# Side-chain edits in a minibinder against translation initiation factor IF-3

The surface covered on translation initiation factor IF-3 spans strands, loops and a helical stretch, with a small hydrophobic patch bordered by lysines and arginines. The binder is a helical protein of 67 residues. All structures and changes in binding described here come from computation, not experiment.

Target: MKSRRKRSKVEAVKYRANYQIEAPVVKVVDENKRMIGEMPTKEAIRLAKSKGLDLIEVAPTATPPVCRILDYGKFIYEKKRKERESRKRQHQVDVRQMRFTLKISDHDYQVKLKKIRKFLTAGNRVRIMVRLRGREITRKNLALDLINQILKDVTDLGSLEGNYKIEERNVTGLIIPRR

Starting design: PGYSEEEVEREVEEILRRHGLEDYKLLFEDMTFEQMFETARFVFPDPEVAERVLREFEELERRVEAQ

Modelled complex:
Amino acid sequence: MKSRRKRSKVEAVKYRANYQIEAPVVKVVDENKRMIGEMPTKEAIRLAKSKGLDLIEVAPTATPPVCRILDYGKFIYEKKRKERESRKRQHQVDVRQMRFTLKISDHDYQVKLKKIRKFLTAGNRVRIMVRLRGREITRKNLALDLINQILKDVTDLGSLEGNYKIEERNVTGLIIPRR
Amino acid sequence: PGYSEEEVEREVEEILRRHGLEDYKLLFEDMTFEQMFETARFVFPDPEVAERVLREFEELERRVEAQ
Repeated sequence: MKSRRKRSKVEAVKYRANYQIEAPVVKVVDENKRMIGEMPTKEAIRLAKSKGLDLIEVAPTATPPVCRILDYGKFIYEKKRKERESRKRQHQVDVRQMRFTLKISDHDYQVKLKKIRKFLTAGNRVRIMVRLRGREITRKNLALDLINQILKDVTDLGSLEGNYKIEERNVTGLIIPRR
Repeated sequence: PGYSEEEVEREVEEILRRHGLEDYKLLFEDMTFEQMFETARFVFPDPEVAERVLREFEELERRVEAQ
């Protein structure tokens, strides 16, 4: 019986595990990172299961493919954790936040724009956050328009990194300095 | 600042990419340099490619230790 259908990006299985491995023979590196050797895939799966672990095809293009014996869930958890820590470290070092509302006056806009330009000239990254209140939460396009206007006004000093972050009550953009 | 684990992993990935071995990057994750040396000898099919990659891993190890 089909266990579940994954149509999202995760349908492109990044790592074949256990019975998903199609090669008849694999090279195996065990849970202690020791090289065990070549063996039939079914034997490698049995070996991993006897240890309470999984067989993961980590180098599928090798001949034969190379697999590691490890806990799949822990492996995925650790990769996600390392990615979060890497991003946190970068953001913590040099990001200044500037908050906006949709009803910002022209005067207040210019004051904040001057600060943004000063931060970018100094080499800082600037996170623009447009806070949405009440019925404004349905008007995220206006928040995007505001951020785009800011980007146009600082194009000589910086550019948008990645995509906008759209949340229920916030729209955020990260501006990085040019050189 | 010195080399973090993430920076070492990025350098290892770049070394593999230069040799057309980027598909092997997951194999080398969470390994000490000694483990990487032994793994490379075990998995790479061409001894000359393995030797070149090992030299670059050794050079990376020296840079990391010199910090």

Every edit is in the binder. Each mutant is made from the running best, initially the starting design, and compared with it.

## L26K/L27F/E29K

L26K/L27F/E29K is a far poorer predicted binder and cannot be placed reliably on the target. In the starting design, binder L26 lies against target Y15, V58 and K79, L27 against target V58, V66 and R68, and E29 forms a salt bridge with target K79. Two new lysines near K79 probably cause repulsion, and phenylalanine may fit badly.

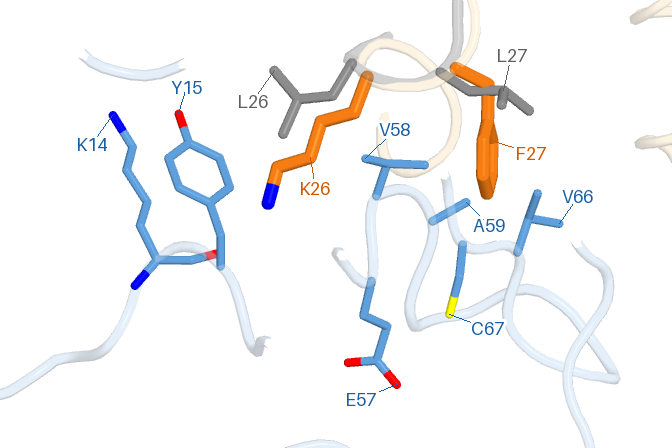
L27F and L26K laid onto the earlier pose near target Y15, V58 and V66, with old side chains gray, new ones orange and target residues blue. In every panel, a dashed line is a polar contact in that particular model; the description keeps to bonds found in a majority of the models.

## D23H/D30W/F42V

Predicted binding is also far poorer for D23H/D30W/F42V, whose position is uncertain. The edits replace the binder's hydrogen-bond partner for target T61, its salt-bridge partner for target K82, and a ring resting on target K27, V29, M35 and G37. Any of these could be responsible.

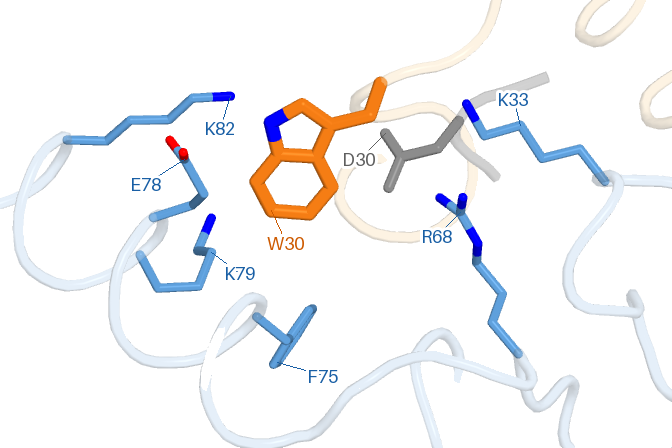
D30W with target K33, R68, K79 and K82.

## L27Y/D30E/E38Q

L27Y/D30E/E38Q gives a far poorer predicted binder with no dependable binding mode. Binder position 30, in a loop, keeps its charge, while E38Q neutralizes a residue that touched target M35. Tyrosine may be too bulky for leucine's place on the hydrophobic patch.

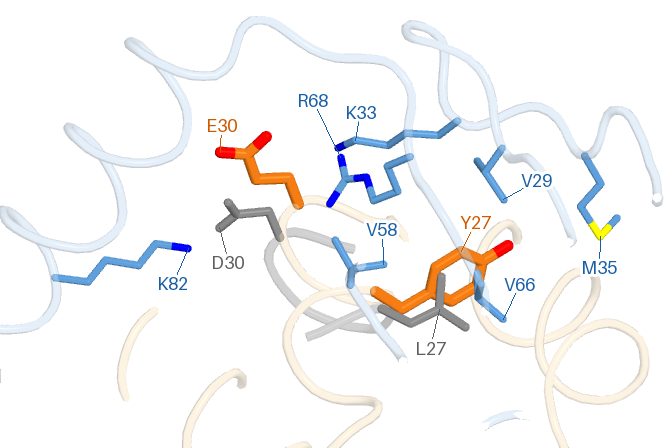
L27Y and D30E with target K33, V58, V66, R68 and K82.

## L27M/D30N/E38R

The L27M/D30N/E38R mutant is a poorer predicted binder, again without a reliable placement. Methionine keeps binder position 27 hydrophobic, but the other edits remove two acids and add an arginine, which plausibly suits this basic surface badly.

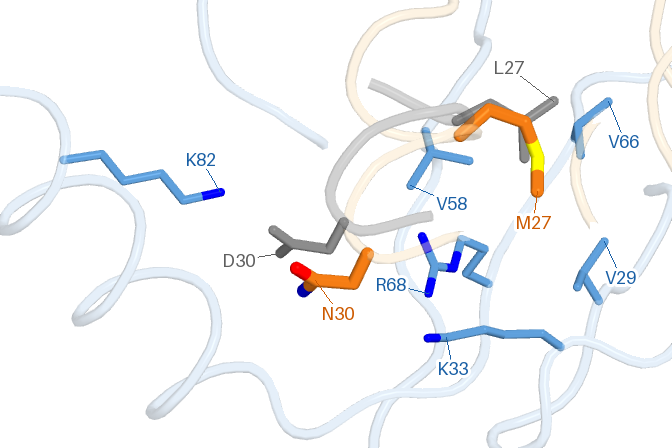
L27M and D30N with target K33, V58, V66, R68 and K82.

## Y24F/L26D/F42E

Y24F/L26D/F42E is a better predicted binder and becomes the running best. In binder helix 2, F24 sits on target A59 and A62 as tyrosine did. D26 still touches target Y15 and V58, and adds a hydrogen bond to Y15 and a salt bridge with target K79. In helix 3, E42 packs less widely than phenylalanine but keeps the backbone hydrogen bond to target K27. The new polar contacts of D26 are a likely, though not isolated, source of the gain.

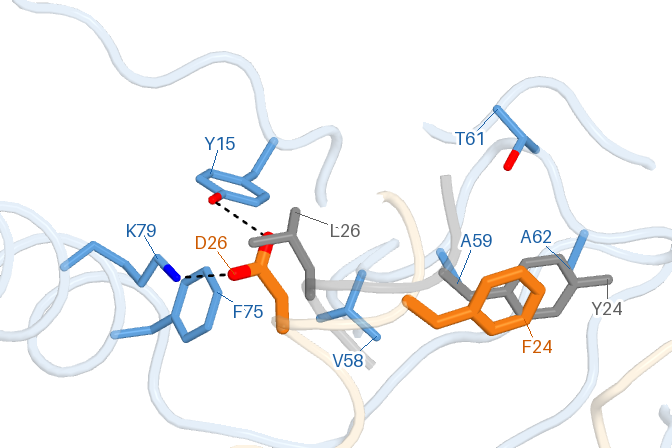
L26D and Y24F with target Y15, V58, A59, A62 and K79.

## E7Q/D26H/Q35R

With E7Q/D26H/Q35R, the design is a far poorer predicted binder and its placement is unresolved. Binder E7 had no stable target contact. Histidine removes the charge paired with target K79, and arginine puts a positive charge where Q35 touched target K33; both are plausible costs.

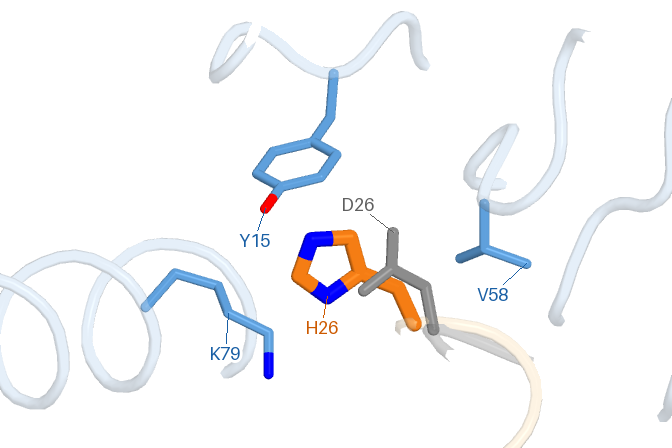
D26H with target Y15, V58 and K79.

## E5Q/A50R

E5Q/A50R yields a better predicted binder and is carried forward. Neither position, in binder helices 1 and 4, contacts the target steadily before or after, and binder E6 loses its salt bridge with target R89. The contacts do not explain the gain.

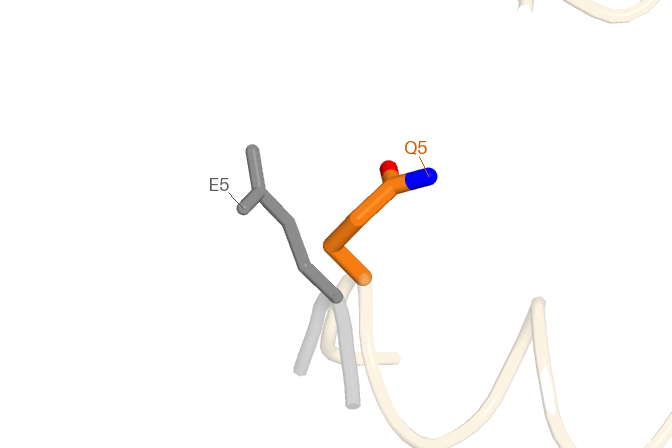
E5Q, with no target residue close enough to draw.

## L27M/E38V/E42R

A far poorer predicted binder results from L27M/E38V/E42R. Binder M27 retains target V66 and the backbone hydrogen bond to target R68, but no longer packs against V58 or R68. Valine loses the salt bridge between binder E38 and target R34. Binder R42 keeps glutamate's contacts but brings a positive charge near target K27. Both packing and charge probably suffer.

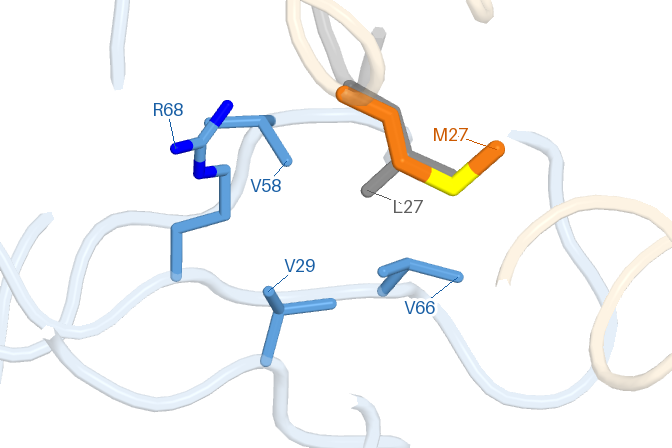
L27M with target V29, V58, V66 and R68.

## L27Y/E29L/M31I

L27Y/E29L/M31I is a far poorer predicted binder with no convincing docked position. Binder M31 only grazed the target, so the likelier causes are the large ring at position 27 and removal of the acid paired with target K79.

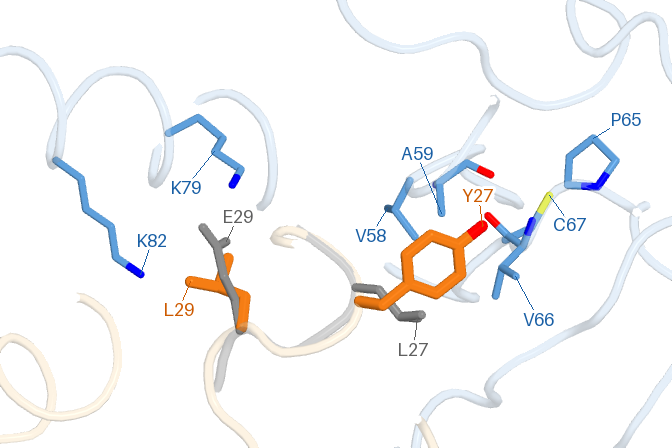
L27Y and E29L laid onto the earlier pose near target V58, V66, K79 and K82.

## D23G/E29F

D23G/E29F makes a poorer predicted binder. Glycine only brushes target T61, against which binder D23 packed. In the binder loop, F29 keeps the backbone hydrogen bond to target R68 but trades the salt bridge with target K79 for packing on L70, F75 and E78. That packing apparently does not cover the combined losses.

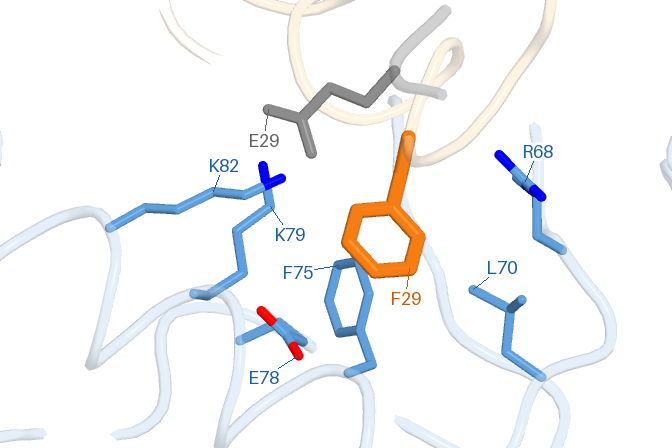
E29F with target R68, L70, F75, E78 and K79.

## D23N/D26N/V43P

The D23N/D26N/V43P mutant is a far poorer predicted binder. Binder N26 hydrogen-bonds to target Y15 and K79 and broadens its contacts, but cannot form a salt bridge. N23 and P43 make only glancing contact with target T61 and V66, respectively, although binder E42 gains a salt bridge with target K27. Lost charge may contribute, as may proline distorting helix 3.

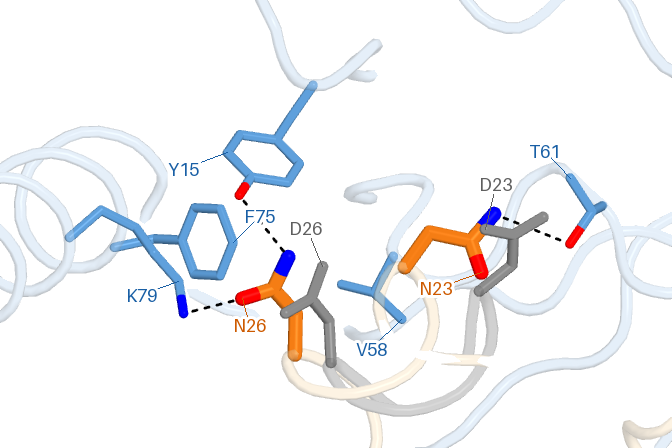
D26N and D23N with target Y15, V58, T61, F75 and K79.

## E9K/D23N

For E9K/D23N, predicted binding is poorer. Binder N23 gains a hydrogen bond to target T61, but in helix 1 the salt bridge with target K82 gives way to two nearby lysines. Their repulsion is the likelier cause.

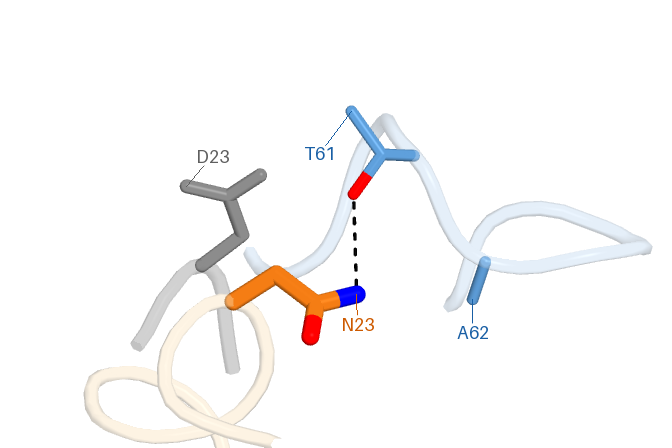
D23N with target T61 and A62.

## E9D/Q35N/P45K

E9D/Q35N/P45K is a better predicted binder and takes over as the running best. Binder D9 preserves the salt bridge with target K82. The shorter N35 still touches target K33 and now hydrogen-bonds to its backbone, while K45, in a loop where proline had no steady contact, bonds to the backbone of target T63. Binder M31 also settles on target V29, and E6 no longer lies close to the like-charged target E85. Several of these changes may contribute.

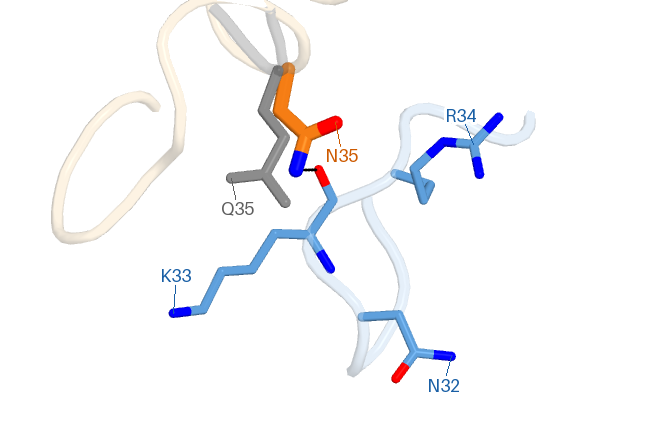
Q35N with target N32, K33 and R34.

## R10W/E29F/N35Q

R10W/E29F/N35Q produces a poorer predicted binder. Tryptophan removes a positive charge near target R89 but scarcely reaches the target. Binder F29 replaces salt bridges to target K79 and K82 with packing, Q35 loses the hydrogen bond to target K33, and L27 stops packing on target R68. Again, an aromatic ring at position 29 does not appear to make up for what is lost.

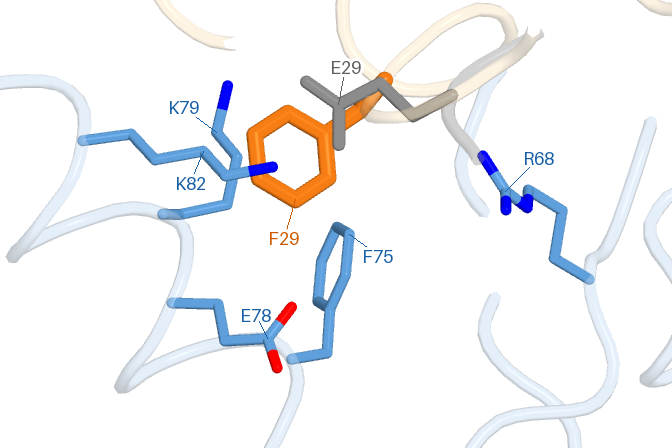
E29F with target F75, E78, K79 and K82.

## D26P/N35Q/K45E

D26P/N35Q/K45E is likewise a poorer predicted binder. Binder P26 still rests on target Y15 and V58 and gains a backbone hydrogen bond to target R68, but loses aspartate's bonds to Y15 and K79. Q35 bonds to the backbone of target N32 instead of K33, and E45 touches target T63 without a hydrogen bond. Binder D9 also loses its salt bridge with target K82. These polar losses probably outweigh the gains.

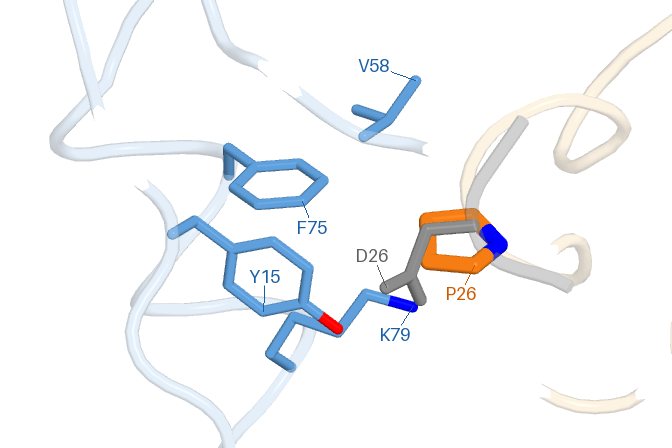
D26P with target Y15, V58, F75 and K79.

## E42S/F44L

Predicted binding is about the same for E42S/F44L, so the running best stays. Binder S42 replaces glutamate's salt bridge to target K27 with a hydrogen bond, keeping the backbone bond and the contact with target M35. Position 44 has no steady contact either way. The salt bridge seems dispensable when another polar contact replaces it.

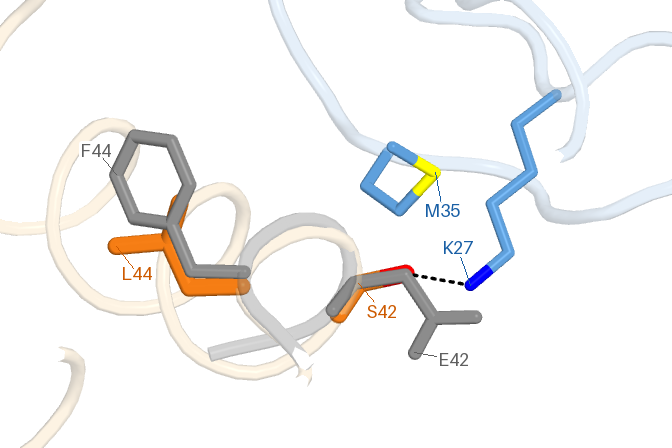
E42S and F44L with target K27 and M35.

## E29R/E38K/V43I

E29R/E38K/V43I gives a poorer predicted binder. The two charge reversals remove salt bridges to target K79, K82 and R34, and leave binder R29 near the positive K82. Isoleucine makes only slight contact with target V66, where valine packed. Charge mismatch is the probable main cost.

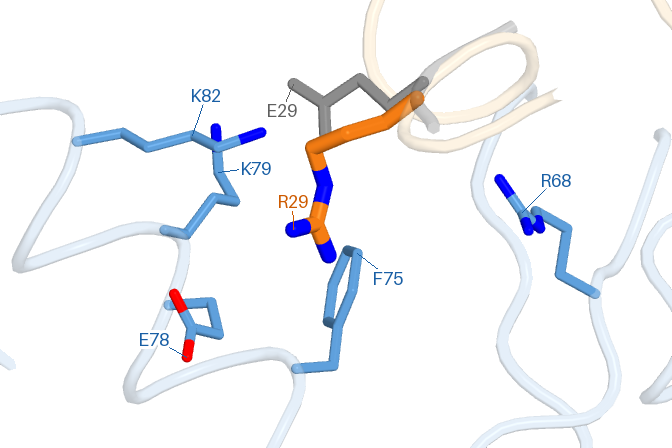
E29R with target R68, K79 and K82.

## L27D/E42I

L27D/E42I is a far poorer predicted binder and has no trustworthy placement. Aspartate would put a charge against target V58 and V66, while isoleucine cannot make a polar side-chain contact with target K27. Acids evidently do not suit every part of this surface, though neither edit is tested alone.

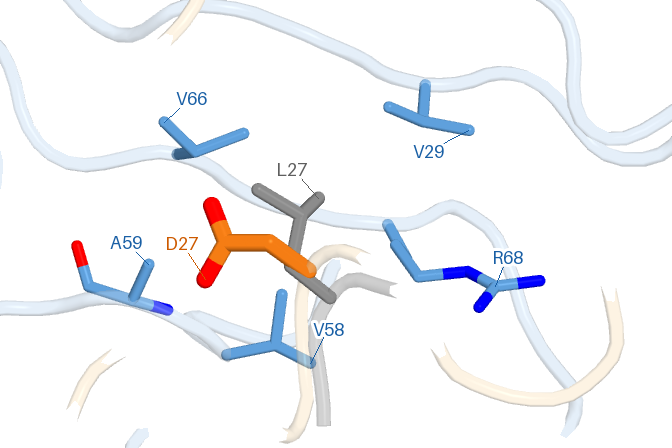
L27D laid onto the earlier pose near target V58, V66 and R68.

## The final design and what the predictions favor

The overall best carries E5Q/E9D/Y24F/L26D/Q35N/F42E/P45K/A50R. It is a far better predicted binder than the starting design, and its interface is modelled with confidence.

Final design: PGYSQEEVDREVEEILRRHGLEDFKDLFEDMTFENMFETAREVFKDPEVRERVLREFEELERRVEAQ

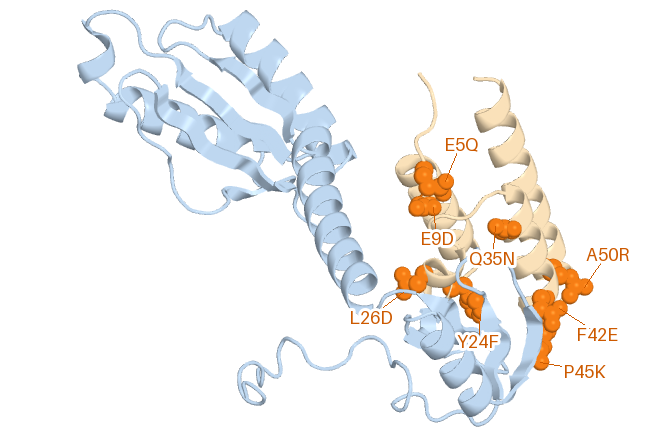
The final complex, with the target pale blue, the binder pale orange and side chains that differ from the start as orange spheres.

Because edits always come in groups, preferences at single positions are inferences. The predictions favor a compact hydrophobic center: binder L27 on target V58, V66 and R68, flanked by F24 on target A59 and A62 and V43 on target V66. Every mutant that replaces L27, whether with an aromatic residue, methionine or aspartate, is a poorer predicted binder.

Around this center, the predictions favor acids facing the target's basic residues. Binder D26 pairs with target K79 and hydrogen-bonds to Y15, E29 pairs with target K79 and K82, D9 or E9 with target K82, D30 with target K33, and E38 with target R34. At the edges, they favor hydrogen-bonding side chains: glutamate or serine at binder position 42 for target K27, asparagine at 35 for the target K33 backbone, and lysine at 45 for the target T63 backbone.

The changes to avoid are replacing L27, exchanging the acids at binder positions 26, 29, 30 and 38 for neutral residues, and placing positive charges opposite the target's lysines and arginines.